Design review: a nanobody against a leucine-rich repeat domain from Rosa

The target is a putative leucine-rich repeat domain, an L domain-containing protein from Rosa.

Target sequence, numbered sequentially from its first residue: MELVTVLNIFTSIDFSCNRFNGSIPEKIGELKSLHALNLSNNALTGVVPSSLCNLSQLESLDLSKNKLSGQIPPALTKLTFLAFLNLSYNQLVGRIPSGAQFSTFDAASFKGNKGLWGLH

Starting nanobody sequence, numbered the same way: QVQLVETGGGLVQAGGSLRLSCAASGRFSSGDIMAWFRQAPGTEREFVALILSNGFALYADSVKGRFVISRDNDKNMAYLQMNSLKSEDTAIYYCGAISAGRSGARLSLSNLDYWGQGTQVTVSS

No laboratory measurements stand behind this review; the structures and the binding outcomes are all computed predictions.

1. The first step combines D32V + A100L + L109R and gives a much poorer predicted binder than the start. In the starting design, Asp32 in CDR1 lightly touches target Val6, Ala100 in CDR3 packs against target Ile9, and Leu109 in CDR3 packs against target Phe15 and Phe20. The variant has no reliable modelled pose. Placing a charged arginine beside two aromatic rings may contribute, but the three mutations cannot be separated. The start remains the best design so far.

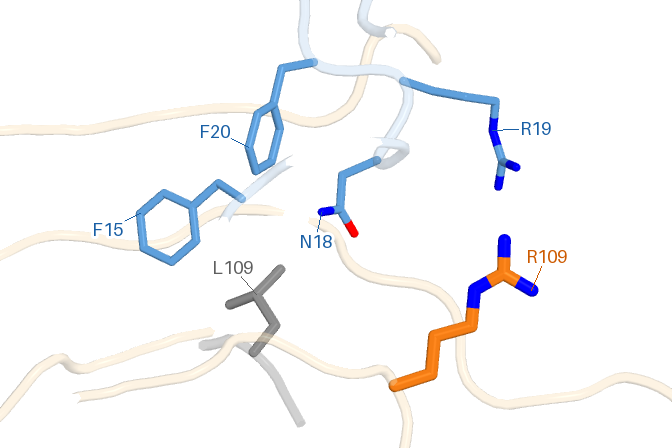
Close-up of L109R near target Phe15, Asn18, Arg19 and Phe20, laid onto the earlier pose, with the old side chain gray, the new one orange and the target blue. These views use one predicted model apiece and draw its polar contacts as dashes; a bond that most other predictions lack is treated as absent in the text.

2. S110D, in CDR3, leaves predicted binding about the same. Neither the serine nor the aspartate has a lasting contact with the target, which fits the flat result. One hydrogen bond from the backbone of binder Ala105 to target Thr11 disappears, without visible cost overall. The mutation is not kept.

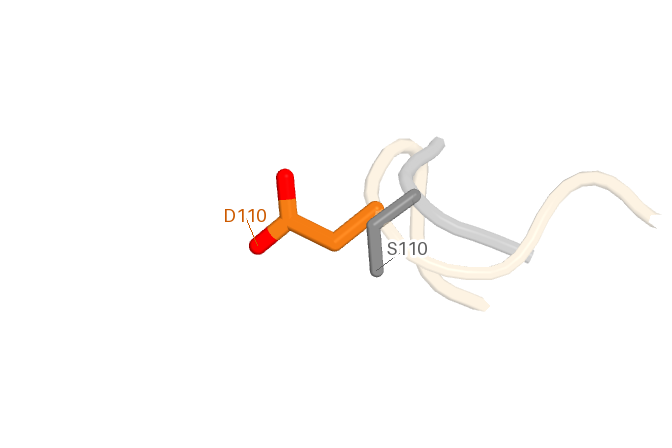
Close-up of S110D, with no target residue near enough to be drawn.

3. A100E, made alone, is predicted to diminish binding. Ala100 is a small CDR3 residue resting on target Ile9, and no dependable pose is predicted once glutamate replaces it. A likely reason is that a charged side chain is poorly matched to a greasy isoleucine. The starting design still leads.

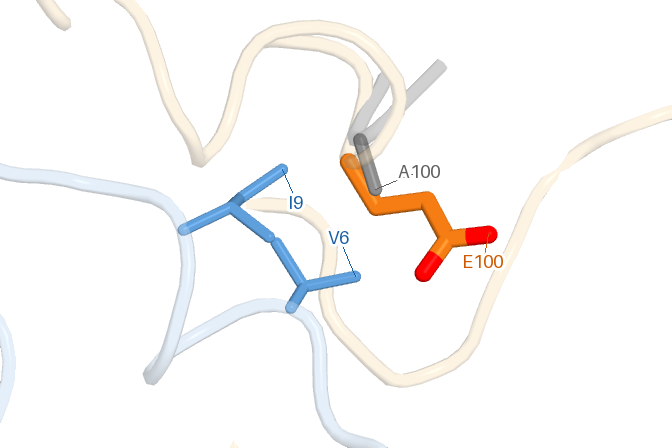
Close-up of A100E near target Val6 and Ile9, laid onto the earlier pose.

4. G31L + L50R + R106Y is a far poorer predicted binder. Gly31 in CDR1 grazes target Val6, Leu50 in CDR2 packs against target Phe15, and Arg106 in CDR3 lightly meets target Ser12. The model cannot place the variant with confidence. Arginine at 50 would set a charge against an aromatic ring, a plausible part of the loss, though the trio hides each share. Nothing is carried forward.

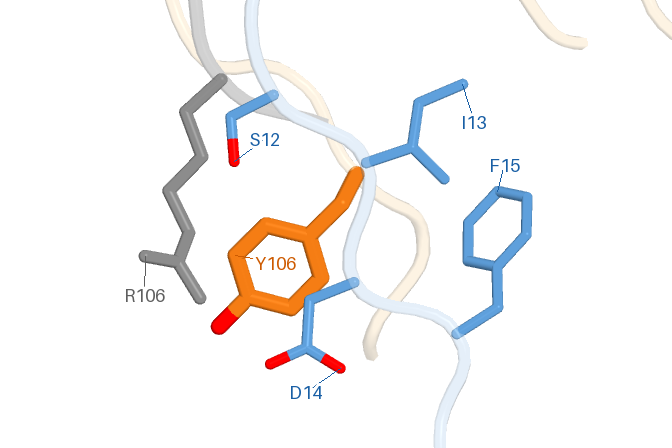
Close-up of R106Y near target Ser12, Ile13, Asp14 and Phe15, laid onto the earlier pose.

5. L50N + F56V + A100L is also predicted to diminish binding greatly. Before the change, Leu50 covers target Phe15, Phe56 in CDR2 lies against target Pro25, Lys27 and Ile28, and Ala100 sits on Ile9. The variant's pose is uncertain. Two of the mutations reduce greasy surface, one through polarity and one through size, which may explain some of the drop. The start stays in place.

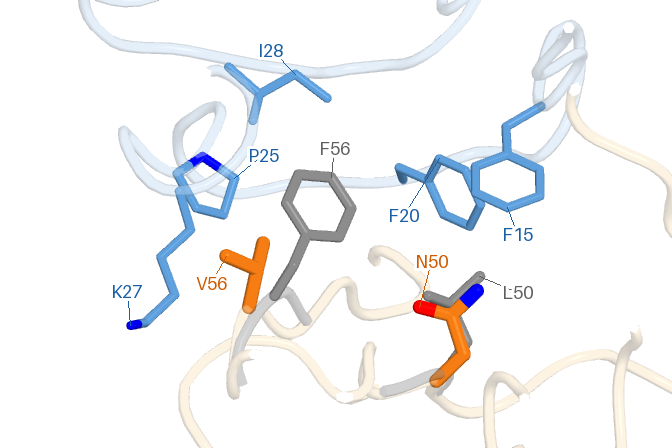
Close-up of F56V and L50N near target Phe15, Phe20, Pro25, Lys27 and Ile28, laid onto the earlier pose.

6. With I33V + L52F + L107R, the result is a much poorer predicted binder. Ile33 in CDR1 packs on target Phe10 and Leu52 in CDR2 on target Leu31. Leu107 in CDR3 packs on target Phe10, Ile13 and Phe15, while its backbone pairs with target Ser12 and Asp14. No trustworthy pose emerges afterwards. Arginine's charge seems ill suited to the greasy surroundings of position 107, but the other two mutations may matter too. The start is retained.

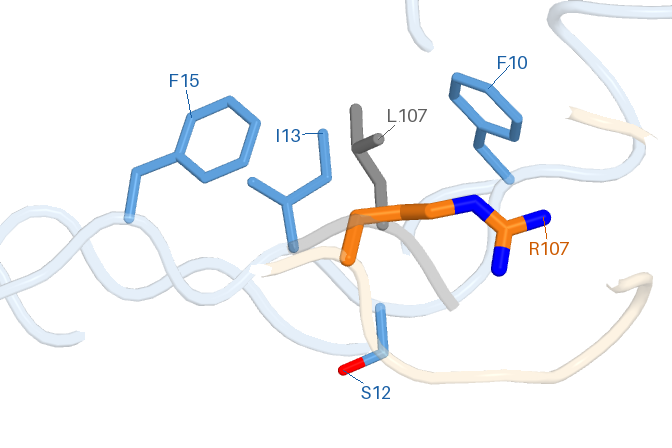
Close-up of L107R near target Phe10, Ser12, Ile13 and Phe15.

7. S29A + S53D + S103Y makes a poorer predicted binder. Ser29 in CDR1 and Ser53 in CDR2 only brush target Val6 and Leu7, respectively, and Ser103 in CDR3 has no lasting contact. The variant's pose is not dependable, so the contacts do not explain the loss or show which mutation causes it. The best design so far is unchanged.

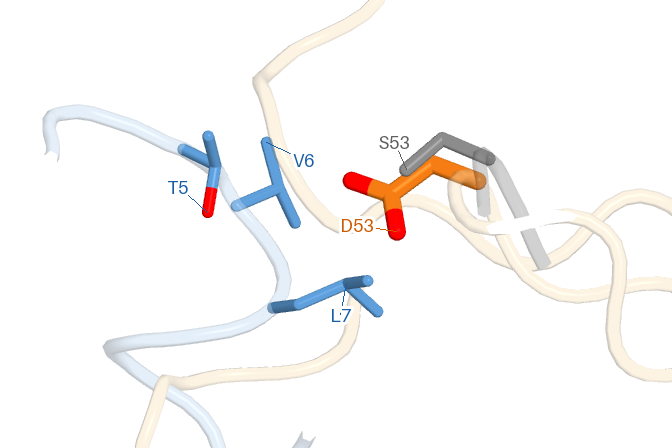
Close-up of S53D near target Thr5, Val6 and Leu7, laid onto the earlier pose.

8. S29D + G31R + L52I is likewise predicted to diminish binding. Ser29 and Gly31 both sit lightly by target Val6, and Leu52 packs on target Leu31. Again the modelled pose is unreliable. Bringing two charged side chains near a valine could be unfavorable, but the leucine-to-isoleucine change cannot be excluded as a cause. The starting design goes forward.

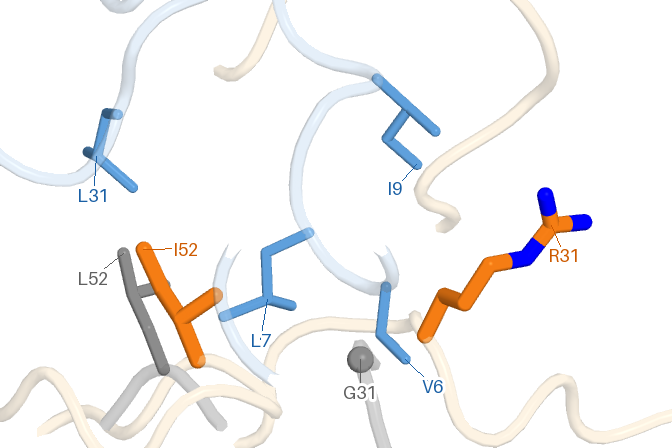
Close-up of L52I and G31R near target Val6, Leu7, Ile9 and Leu31.

9. G104V, a single CDR3 mutation, is a better predicted binder. Gly104 merely grazes target Ile9, whereas Val104 packs on target Ser12. The pose shifts: binder Ser103 gains backbone pairing with target Thr11 and Ser12, plus a backbone hydrogen bond to Thr11, while Ala105 gives up its contacts with Thr11. Valine's added side-chain size probably helps by filling space that glycine leaves empty. G104V is carried forward in the new best design so far.

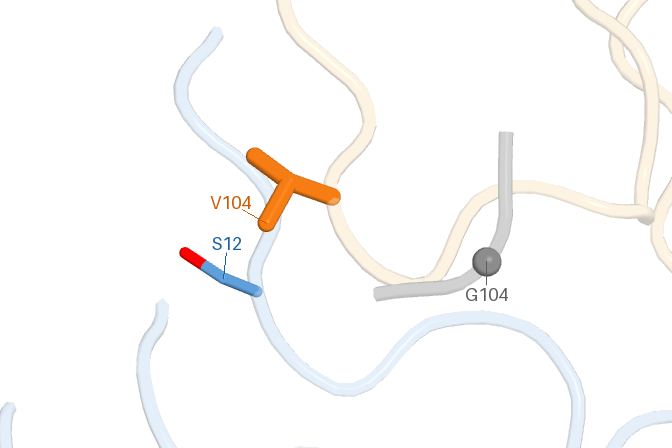
Close-up of G104V near target Ser12, with the old binder laid onto the new pose.

10. S53F, added to that design, brings essentially no change in predicted binding. Ser53 has no lasting contact here, while Phe53 packs on target Asn8 and Leu31. The larger aromatic side chain gains contact without a predicted benefit, and the contacts do not show what offsets it. The mutation is left out.

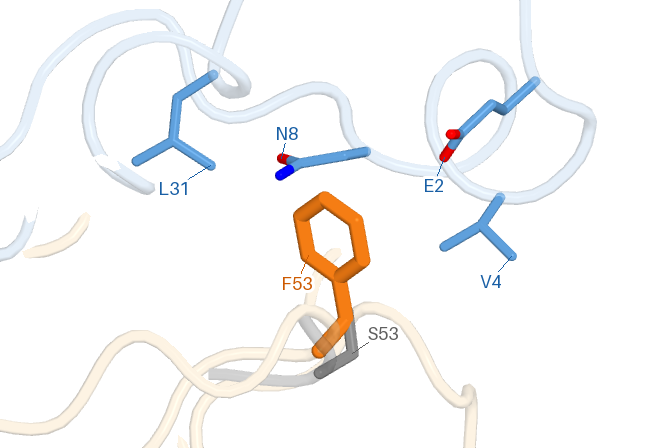
Close-up of S53F near target Glu2, Val4, Asn8 and Leu31.

11. L50G + N54L + S103G is a far poorer predicted binder. Leu50 loses its packing on target Phe15 and Phe20 when it becomes glycine. Asn54 in CDR2 gives up hydrogen bonds to target Lys27 and Glu30, and Leu54 packs on Lys27 and Leu31 instead. Gly103 keeps the backbone pairing with Thr11 and Ser12 but loses another backbone hydrogen bond to Thr11. Lost greasy surface and lost polar bonding both plausibly contribute. The G104V design remains the reference.

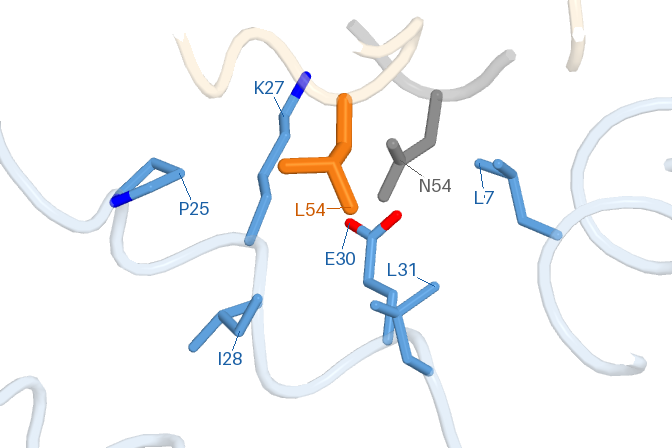
Close-up of N54L near target Leu7, Pro25, Lys27, Ile28, Glu30 and Leu31.

12. F28W + I98Q + S103D is predicted to diminish binding severely. Phe28 in CDR1 has no lasting contact, Ile98 in CDR3 lightly touches target Phe10, and Ser103 bonds through its backbone to target Thr11 and Ser12. The variant cannot be posed confidently. Glutamine's polarity may suit the neighborhood of Phe10 less well, but no single mutation can be blamed. None is adopted.

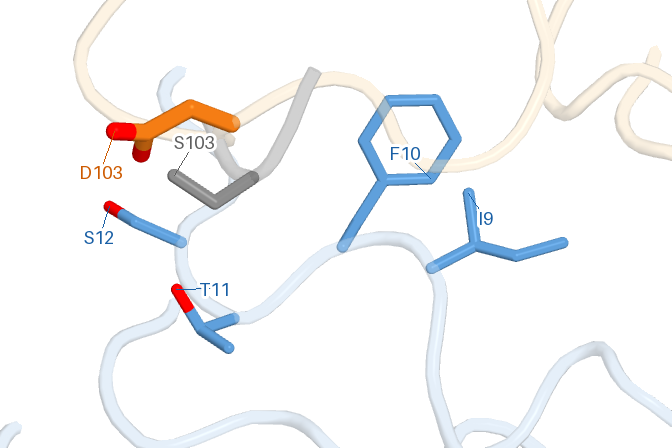
Close-up of S103D near target Ile9, Phe10, Thr11 and Ser12, laid onto the earlier pose.

13. Y59N + R102L + A105V together are predicted to boost binding. Asn59 in CDR2 preserves the backbone pairing with target Asn21, and Val105 in CDR3 preserves both the packing on Phe10 and the pairing with Ser12 and Asp14. Leu102, also in CDR3, drops Arg102's light touch on Ile9 and Phe10. Elsewhere, Leu52 gains Phe15 and Ser103 gains a side-chain hydrogen bond to Thr11, while Phe47 loses Phe20. The gain belongs to the set, not to any one member. All three join G104V in the new best design so far.

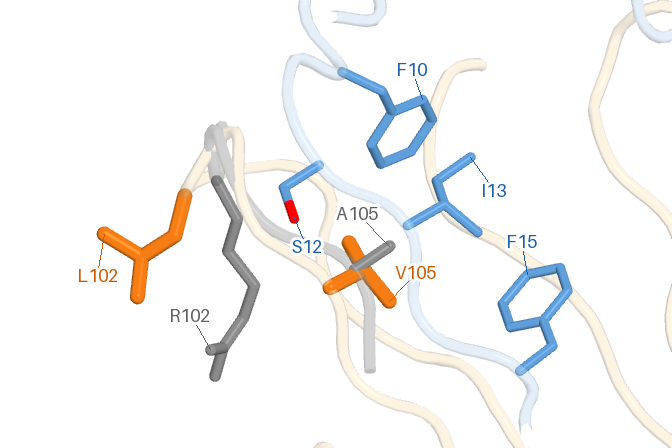
Close-up of A105V and R102L near target Phe10, Ser12, Ile13 and Phe15.

14. S53L + F56Y + L58W gives a much poorer predicted binder. Ser53 barely reaches target Leu7, Phe56 packs on target Phe15, Pro25, Lys27 and Ile28, and Leu58 in CDR2 packs on target Phe20. The new pose is unreliable. Tryptophan's extra bulk at 58 may be hard to accommodate, although the combination leaves that unproven. The four accumulated mutations stand without addition.

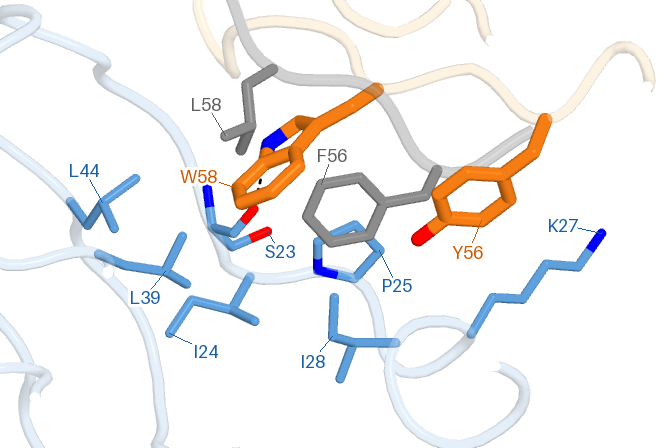
Close-up of L58W and F56Y near target Ser23, Ile24, Pro25, Lys27, Ile28, Leu39 and Leu44.

15. S103G, now made alone, is a better predicted binder. Gly103 keeps the backbone pairing with target Thr11 and Ser12. It exchanges serine's side-chain hydrogen bond to Thr11 for one made by its own backbone. Glycine's lack of a side chain appears compatible with this spot, but the contacts alone do not account for the improvement. S103G is added to the best design so far.

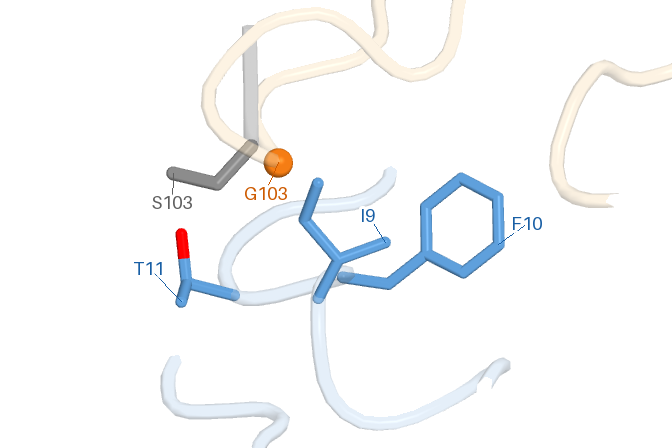
Close-up of S103G near target Ile9, Phe10 and Thr11.

16. L107F is a poorer predicted binder. Phe107 retains the packing on target Phe15, Asn18 and Phe20, and the backbone bonds to Asn18 and Asp14; Leu58 even gains contact with Phe15. The listed contacts therefore do not explain the loss, though the bulkier aromatic ring may fit less comfortably than leucine. Leu107 is kept.

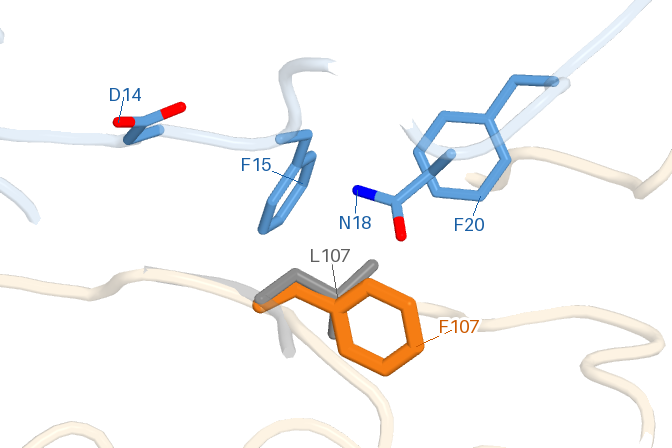
Close-up of L107F near target Asp14, Phe15, Asn18 and Phe20.

The overall best design is the one from step 15, carrying Y59N + R102L + S103G + G104V + A105V, and it is predicted to bind far better than the start.

Final nanobody sequence: QVQLVETGGGLVQAGGSLRLSCAASGRFSSGDIMAWFRQAPGTEREFVALILSNGFALNADSVKGRFVISRDNDKNMAYLQMNSLKSEDTAIYYCGAISAGLGVVRLSLSNLDYWGQGTQVTVSS

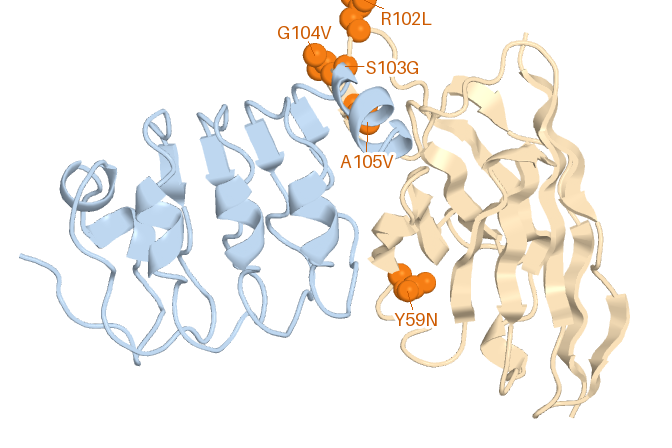
The whole final complex, with the target pale blue, the binder pale orange and the side chains that differ from the start shown as orange spheres.

What this target wants from a binder, according to the predictions, is a greasy core framed by backbone pairing and a few well-placed polar groups. Binder Ile33, Leu50, Leu52, Phe56, Leu58 and Leu107 supply that core, facing mainly target Phe10, Phe15, Phe20, Pro25, Ile28 and Leu31. The predictions favor keeping these side chains. At 107, even phenylalanine alone is unfavorable; at the other five, the losses come from combined mutations, so the cost of each is uncertain.

In CDR3, positions 103, 105 and 107 pair through their backbones with the target stretch from Thr11 to Asp14. Glycine is favored at 103 and valine at 104, each supported by a single mutation. Valine at 105 is acceptable within a successful set. Position 100 favors small alanine: glutamate alone is unfavorable, and leucine appears only in losing combinations.

Polar groups help where they have partners. Asn54 bonds to Lys27 and Glu30, and Arg106 forms a salt bridge with Asp14; both are sensible to keep, although their replacements were tested only in groups. Asn59 and Asp61 pair through their backbones with Asn21 and Arg19. The main thing to avoid is charge against the greasy core. Extra bulk is no sure gain either, since phenylalanine at 53 adds contacts without improving predicted binding.